How can a small protein grip a surface that is both oily and positively charged? This site on an actinomycete polyketide cyclase, possibly one domain of a larger protein, sets arginines among nonpolar side chains on helices, loops and strands. A binder has to cover the nonpolar parts while accommodating charges that are costly to take out of water.

Target sequence: MSHTVTVEIAASPARVRQVLAAVERWPSWTASVAEVRLLEEGRFGVGSTVRIRQPRLRPAVWRVTVYEPDRCLTWQSVAPGVLTVARHRIEPRPDGGADDTLTLGQSGPAAPVLGVVYGPLTRRYLAVEAAGLKRAAEQAPSGT

The starting binder, with three helices and 64 residues: PLRPPTPEDRRYEREDEEWRQRGDGPNAEDRRELERFFEEMPQMPRFRSPAEALAWLLERLRRQ

The predicted pose of the binder on its target:
Amino acid sequence: MSHTVTVEIAASPARVRQVLAAVERWPSWTASVAEVRLLEEGRFGVGSTVRIRQPRLRPAVWRVTVYEPDRCLTWQSVAPGVLTVARHRIEPRPDGGADDTLTLGQSGPAAPVLGVVYGPLTRRYLAVEAAGLKRAAEQAPSGT
Amino acid sequence: PLRPPTPEDRRYEREDEEWRQRGDGPNAEDRRELERFFEEMPQMPRFRSPAEALAWLLERLRRQ
């Protein structure tokens, strides 16, 4: 079971990556995320864990499983009976911009129930995140 | 709801209320639209397990 959104961004893949990798700043540009804490000190990359709380949901810990700067960020969250995998895939456009494809998939014996219960909220949160990412990436870096 | 809110549930609800009342974020319009979306959703607890979610879903379907 999966949900996918693609957004066209008038900013380079590197700028999109910069916005995505600053994980603790996500609440400043997307209404779908209320709190984020990177749980390790040091560089963000594969193996990093991030505690994320979204409105109306309990907090979850996400582990980065793929990080290819300017190309892909994949992370996953494990809960009883369900594995949730979320992905940003960044592709360059000929005009110098980028397409970002957001994917969220769930697997495991609990996934059908959670898909029915949370599907509308999941789709809404992905749309909100995609729109927020576009706006943040298309703006000059704040306070730089 | 199948159970009373836990202390953790009440804390998260307060944090959501504080998030909702902040007027200074760059996404204020998105927050307002999301709040309208929440008003249209069924009220759901912050499920602690898929079994709790299933029980809630079945009870909701029984009442239709």

Every structure and every effect on binding described here comes from computation, not from experiment. Each candidate makes one mutation in the binder and is compared with the current lead, which at first is the starting design.

What does L34→Y, in the binder's second helix, do to the design?

Result: Predicted binding is greatly reduced. L34 rests against target A31 and Y125, while the tyrosine candidate has no reliable modelled pose. A larger, rigid ring with a hydroxyl may be hard to fit there.

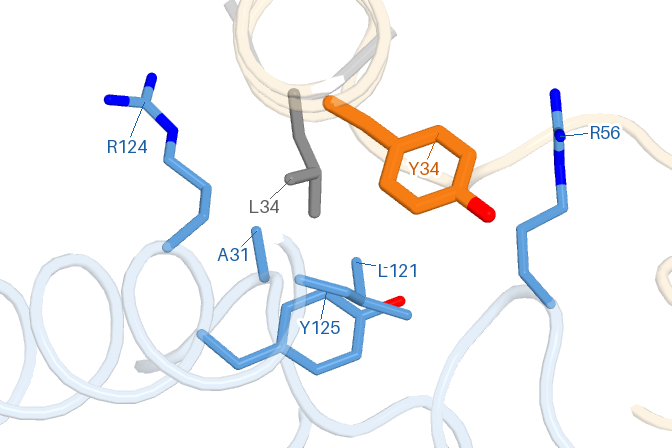
L34→Y laid onto the earlier pose near target A31, L121 and Y125, with the old side chain gray, the new one orange and target residues blue. In every panel, a dashed line is a polar contact in that particular model; some don't hold up in repeat predictions, and the text doesn't count them.

How does E15→L, in the first helix, fare?

Result: The candidate underperforms badly in silico and cannot be placed on the target with confidence. E15 forms a salt bridge with target R53, although it also lies near the negative target E35. Leucine removes both interactions, and the outcome suggests that the attraction matters more than the repulsion.

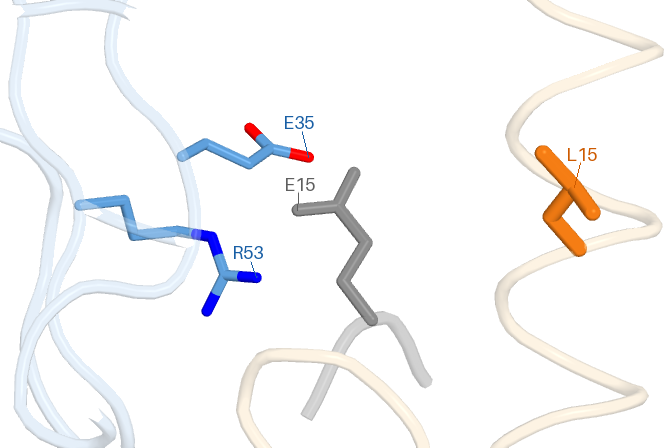
E15→L laid onto the earlier pose, beside target E35 and R53.

What follows from P26→H, early in the second helix?

Result: Predicted binding is essentially unchanged. Proline leans on target S28, whereas histidine hydrogen-bonds to target Q139. Binder N27 also gains contact with target A31, and binder R46 a backbone hydrogen bond to target R58. The new contacts bring no net benefit, and the lead stays.

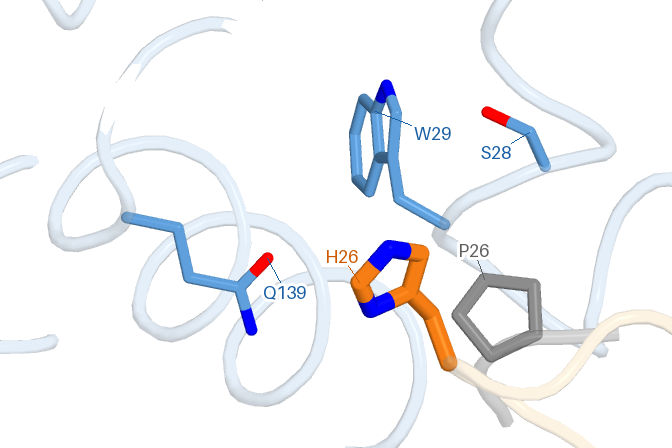
P26→H with target S28, W29 and Q139.

Further along that helix, what is the effect of F38→Q?

Result: This candidate is predicted to bind far more weakly, and its pose is uncertain. F38 touches target P55, R56, L121 and Y125, spanning a loop and a helix. A polar, flexible glutamine is probably a poor substitute for the broad nonpolar face that joins them.

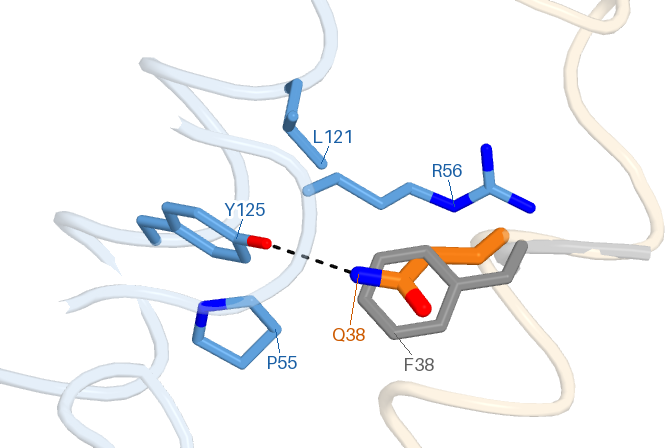
F38→Q with target P55, R56, L121 and Y125.

And the neighbouring mutation, F37→G?

Result: Predicted binding falls sharply, again without a trustworthy pose. The F37 ring covers target P120, L121 and R124. Glycine has no side chain to cover them and may also loosen the binder's helix.

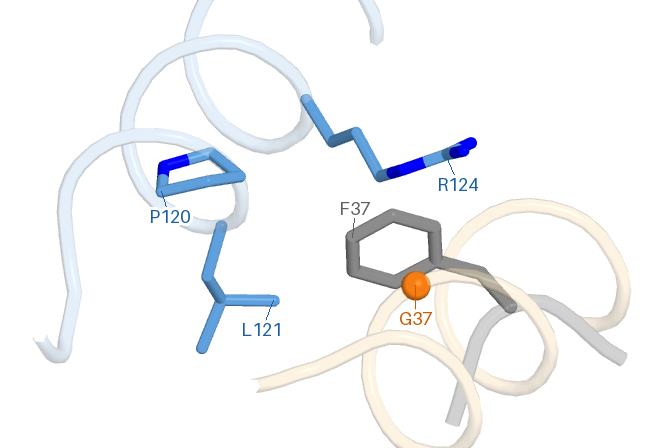
F37→G with target P120, L121 and R124.

How does P50→L, in the third helix, compare?

Result: It underperforms in silico. Proline sits against target A110, and leucine reaches both A110 and V113. Binder E15 and N27 also pick up packing with target R53 and A31, respectively. These gains do not explain the decline; proline may help shape the start of this helix.

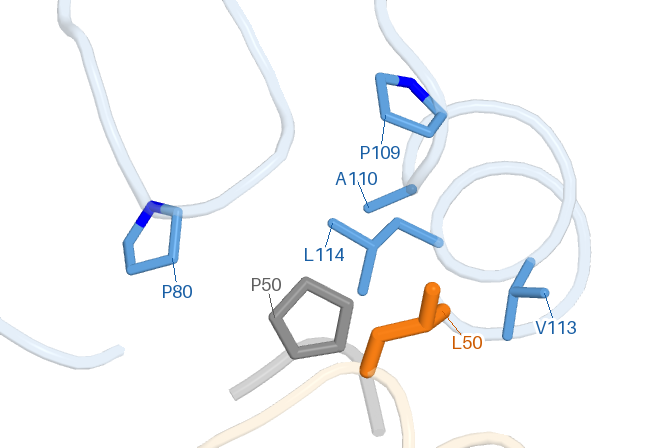
P50→L with target P80, A110, V113 and L114.

What happens with N27→L, in the second helix?

Result: Predicted binding is improved, and this candidate becomes the current lead. Asparagine only grazes the target, whereas leucine settles against target S28, W29 and T30. A nonpolar side chain plausibly buries this patch without the cost of stripping water from an amide. Nearby, binder W19 trades its packing against target A31 for a hydrogen bond to that residue's backbone.

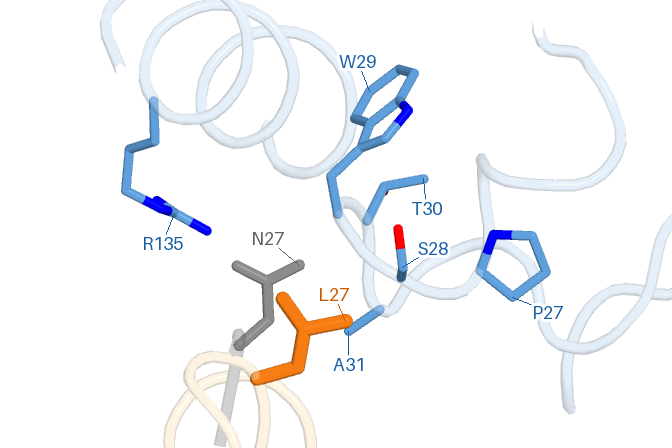
N27→L with target S28, W29, T30 and A31.

With L27 in place, what comes of R22→E, in the loop after the first helix?

Result: The candidate is predicted to bind more weakly. R22 donates a hydrogen bond to the backbone of target A34, despite lying near the positive target R53. Glutamate makes no lasting target contact. It cannot donate that bond, which apparently outweighs any benefit from reversing the charge.

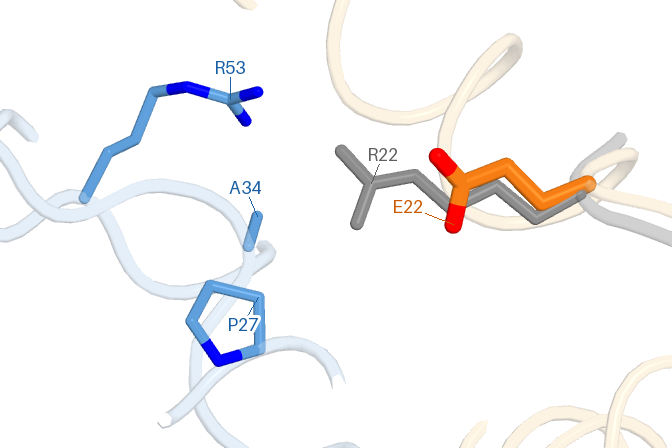
R22→E with target A34 and R53.

In the loop before the third helix, what does R46→I do?

Result: Predicted binding drops steeply. Both side chains lie against target R56, L57 and R58, but binder W19 loses its hydrogen bond to target A31, and binder F38 its contact with target L121. Short, branched isoleucine may fit this stretch differently and shift the rest of the interface.

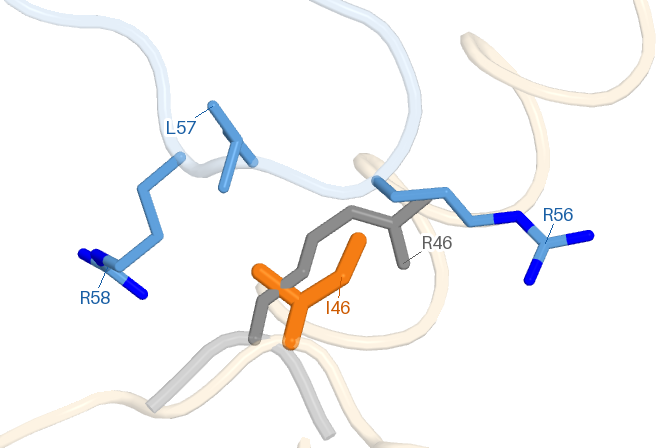
R46→I with target R56, L57 and R58.

Returning to the second helix, how does F37→L fare?

Result: It underperforms by a wide margin in silico. Leucine keeps contact with target L121 and R124 but no longer reaches P120, and binder R46 loses touch with target L57. Together with the glycine result, this suggests that the position needs the breadth of the ring as well as nonpolar character.

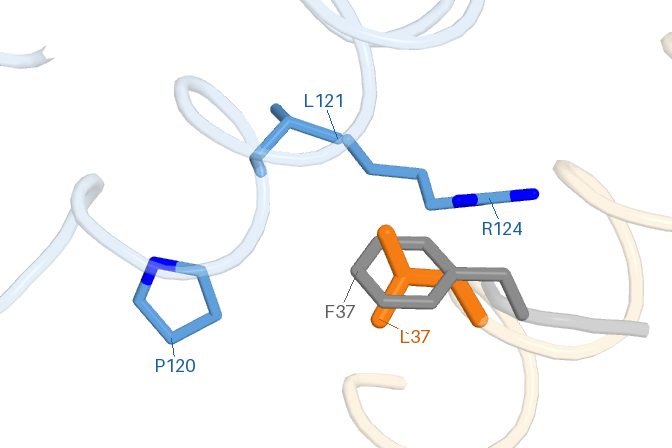
F37→L with target P120, L121 and R124.

What is the outcome of L34→F?

Result: Predicted binding is much reduced. In the current lead, L34 touches target A31, R124, Y125 and V128. Phenylalanine keeps these and adds target S32, but binder M41 comes away from target L121. Since tyrosine also fares badly, ring bulk is a likelier problem than the hydroxyl alone.

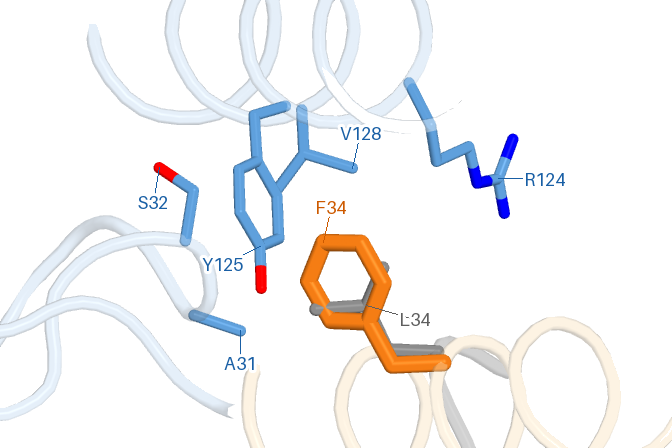
L34→F with target A31, S32, R124, Y125 and V128.

What about L34→M at the same position?

Result: The candidate is predicted to bind more weakly, though the loss is smaller than with phenylalanine. Methionine retains target A31, Y125 and V128 but gives up R124. Its flexible chain may adapt better than a ring while filling the space less well than leucine.

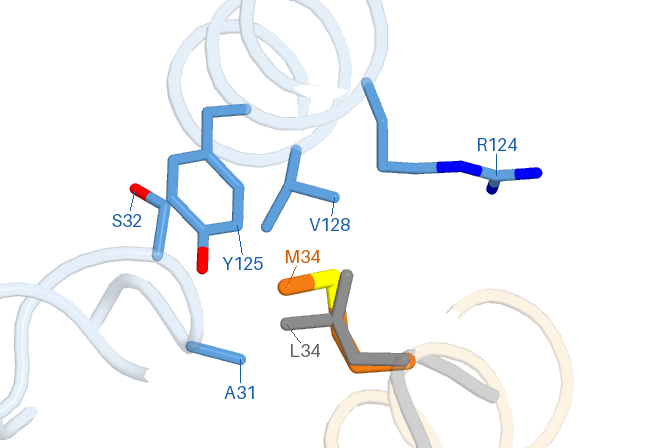
L34→M with target A31, R124, Y125 and V128.

One residue earlier, what is the effect of E33→A?

Result: Predicted binding holds about level, and the lead is retained. E33 forms a salt bridge with target R124 in the starting design, but in the current lead it only brushes that residue, as does alanine. There seems to be little interaction left to lose.

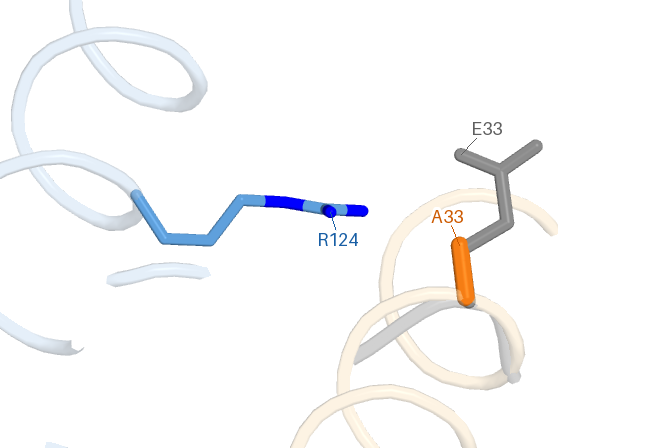
E33→A beside target R124.

Back in the loop, how does R46→K compare?

Result: Predicted binding is reduced. Lysine keeps the charge and the contacts with target R56, L57 and R58, while binder D16 loses its salt bridge to target R53. Charge alone evidently does not reproduce arginine's contribution, which may depend on its flat end group.

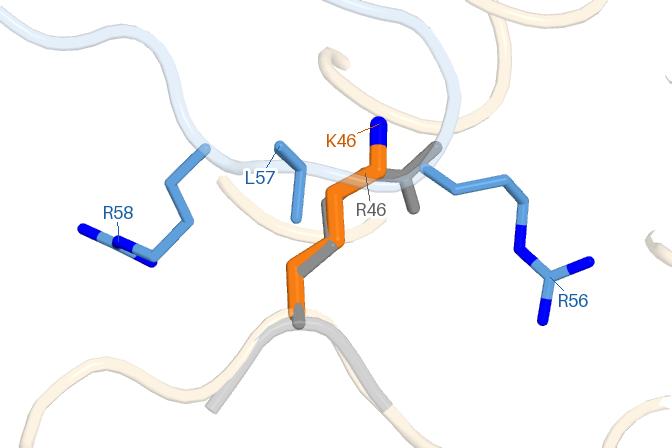
R46→K with target R56, L57 and R58.

What does D30→G, in the second helix, do?

Result: This candidate underperforms in silico. D30 pairs with target R135 in a salt bridge, whereas glycine makes only faint contact with target A31. Both the lost charge pair and a more flexible helix could contribute.

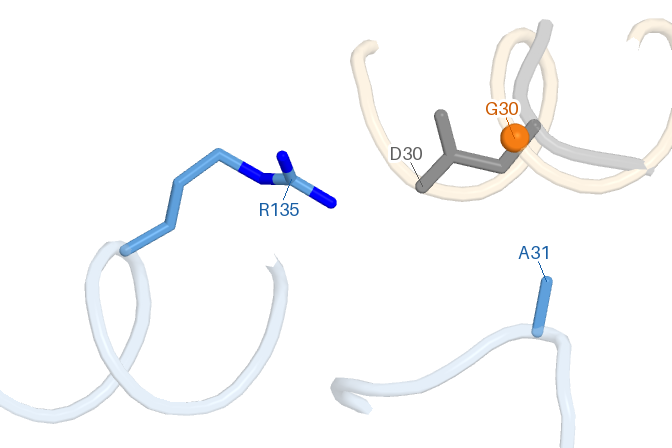
D30→G with target A31 and R135.

How does the loop mutation R46→Y fare?

Result: The candidate is predicted to bind more tightly and becomes the current lead. Tyrosine lies against the same target R56, L57 and R58, while binder Y12 gains packing with target R53 and binder W19 regains it with target A31. The contact lists alone do not settle the cause. Still, the order of tyrosine, arginine, lysine and isoleucine suggests that a long side chain with a flat end suits this loop, and tyrosine supplies one without bringing positive charge between two arginines.

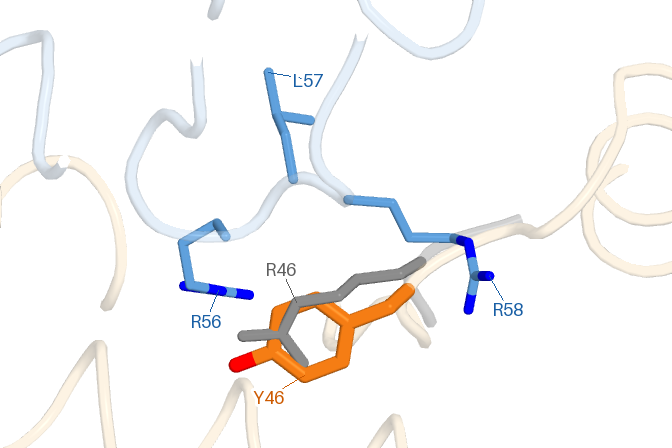
R46→Y with target R56, L57 and R58.

The best design overall carries N27→L and R46→Y. It far outperforms the starting design in silico, and its interface is modelled with confidence.

Final sequence: PLRPPTPEDRRYEREDEEWRQRGDGPLAEDRRELERFFEEMPQMPYFRSPAEALAWLLERLRRQ

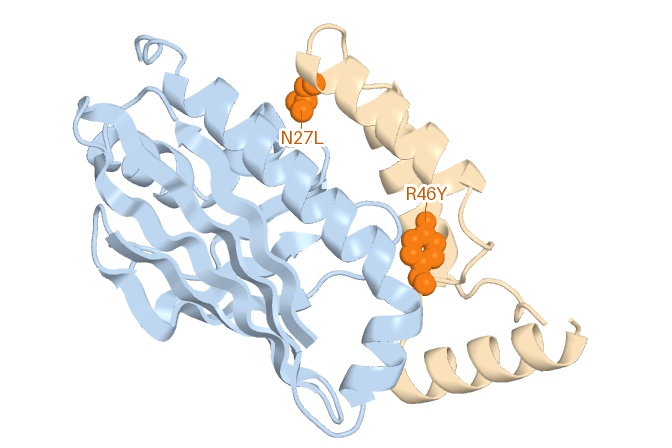
The final complex, with the target pale blue, the binder pale orange and the side chains that differ from the start shown as orange spheres.

What, then, does this target want from a binder? The predictions favor a closely fitted nonpolar core on the second helix. Binder F37 covers target P120, L121 and R124, binder F38 links the target's P55 and R56 to its L121 and Y125, and binder L34 fits against target A31, Y125 and V128. On either side, they favor leucine at binder position 27, against target S28 to A31, and tyrosine at position 46, along target R56 to R58.

Around that core, the predictions favor keeping acidic E15 and D30 opposite target R53 and R135, the hydrogen bond from binder R22 to the backbone of target A34, and proline at binder position 50. Binder W19 and the salt bridges from binder E8 and D16 also feature in the final model, but these residues are untested. Binder positions 26 and 33 each tolerate the one replacement tried.

The changes to avoid, on these predictions, are a ring or methionine at binder position 34, a smaller side chain at 37, glutamine at 38, isoleucine or lysine at 46, and removal of the acids at 15 and 30. Neither extra contacts nor extra negative charge is enough by itself: the side chains that the predictions favor are those whose shape and chemistry match their particular patch of the target.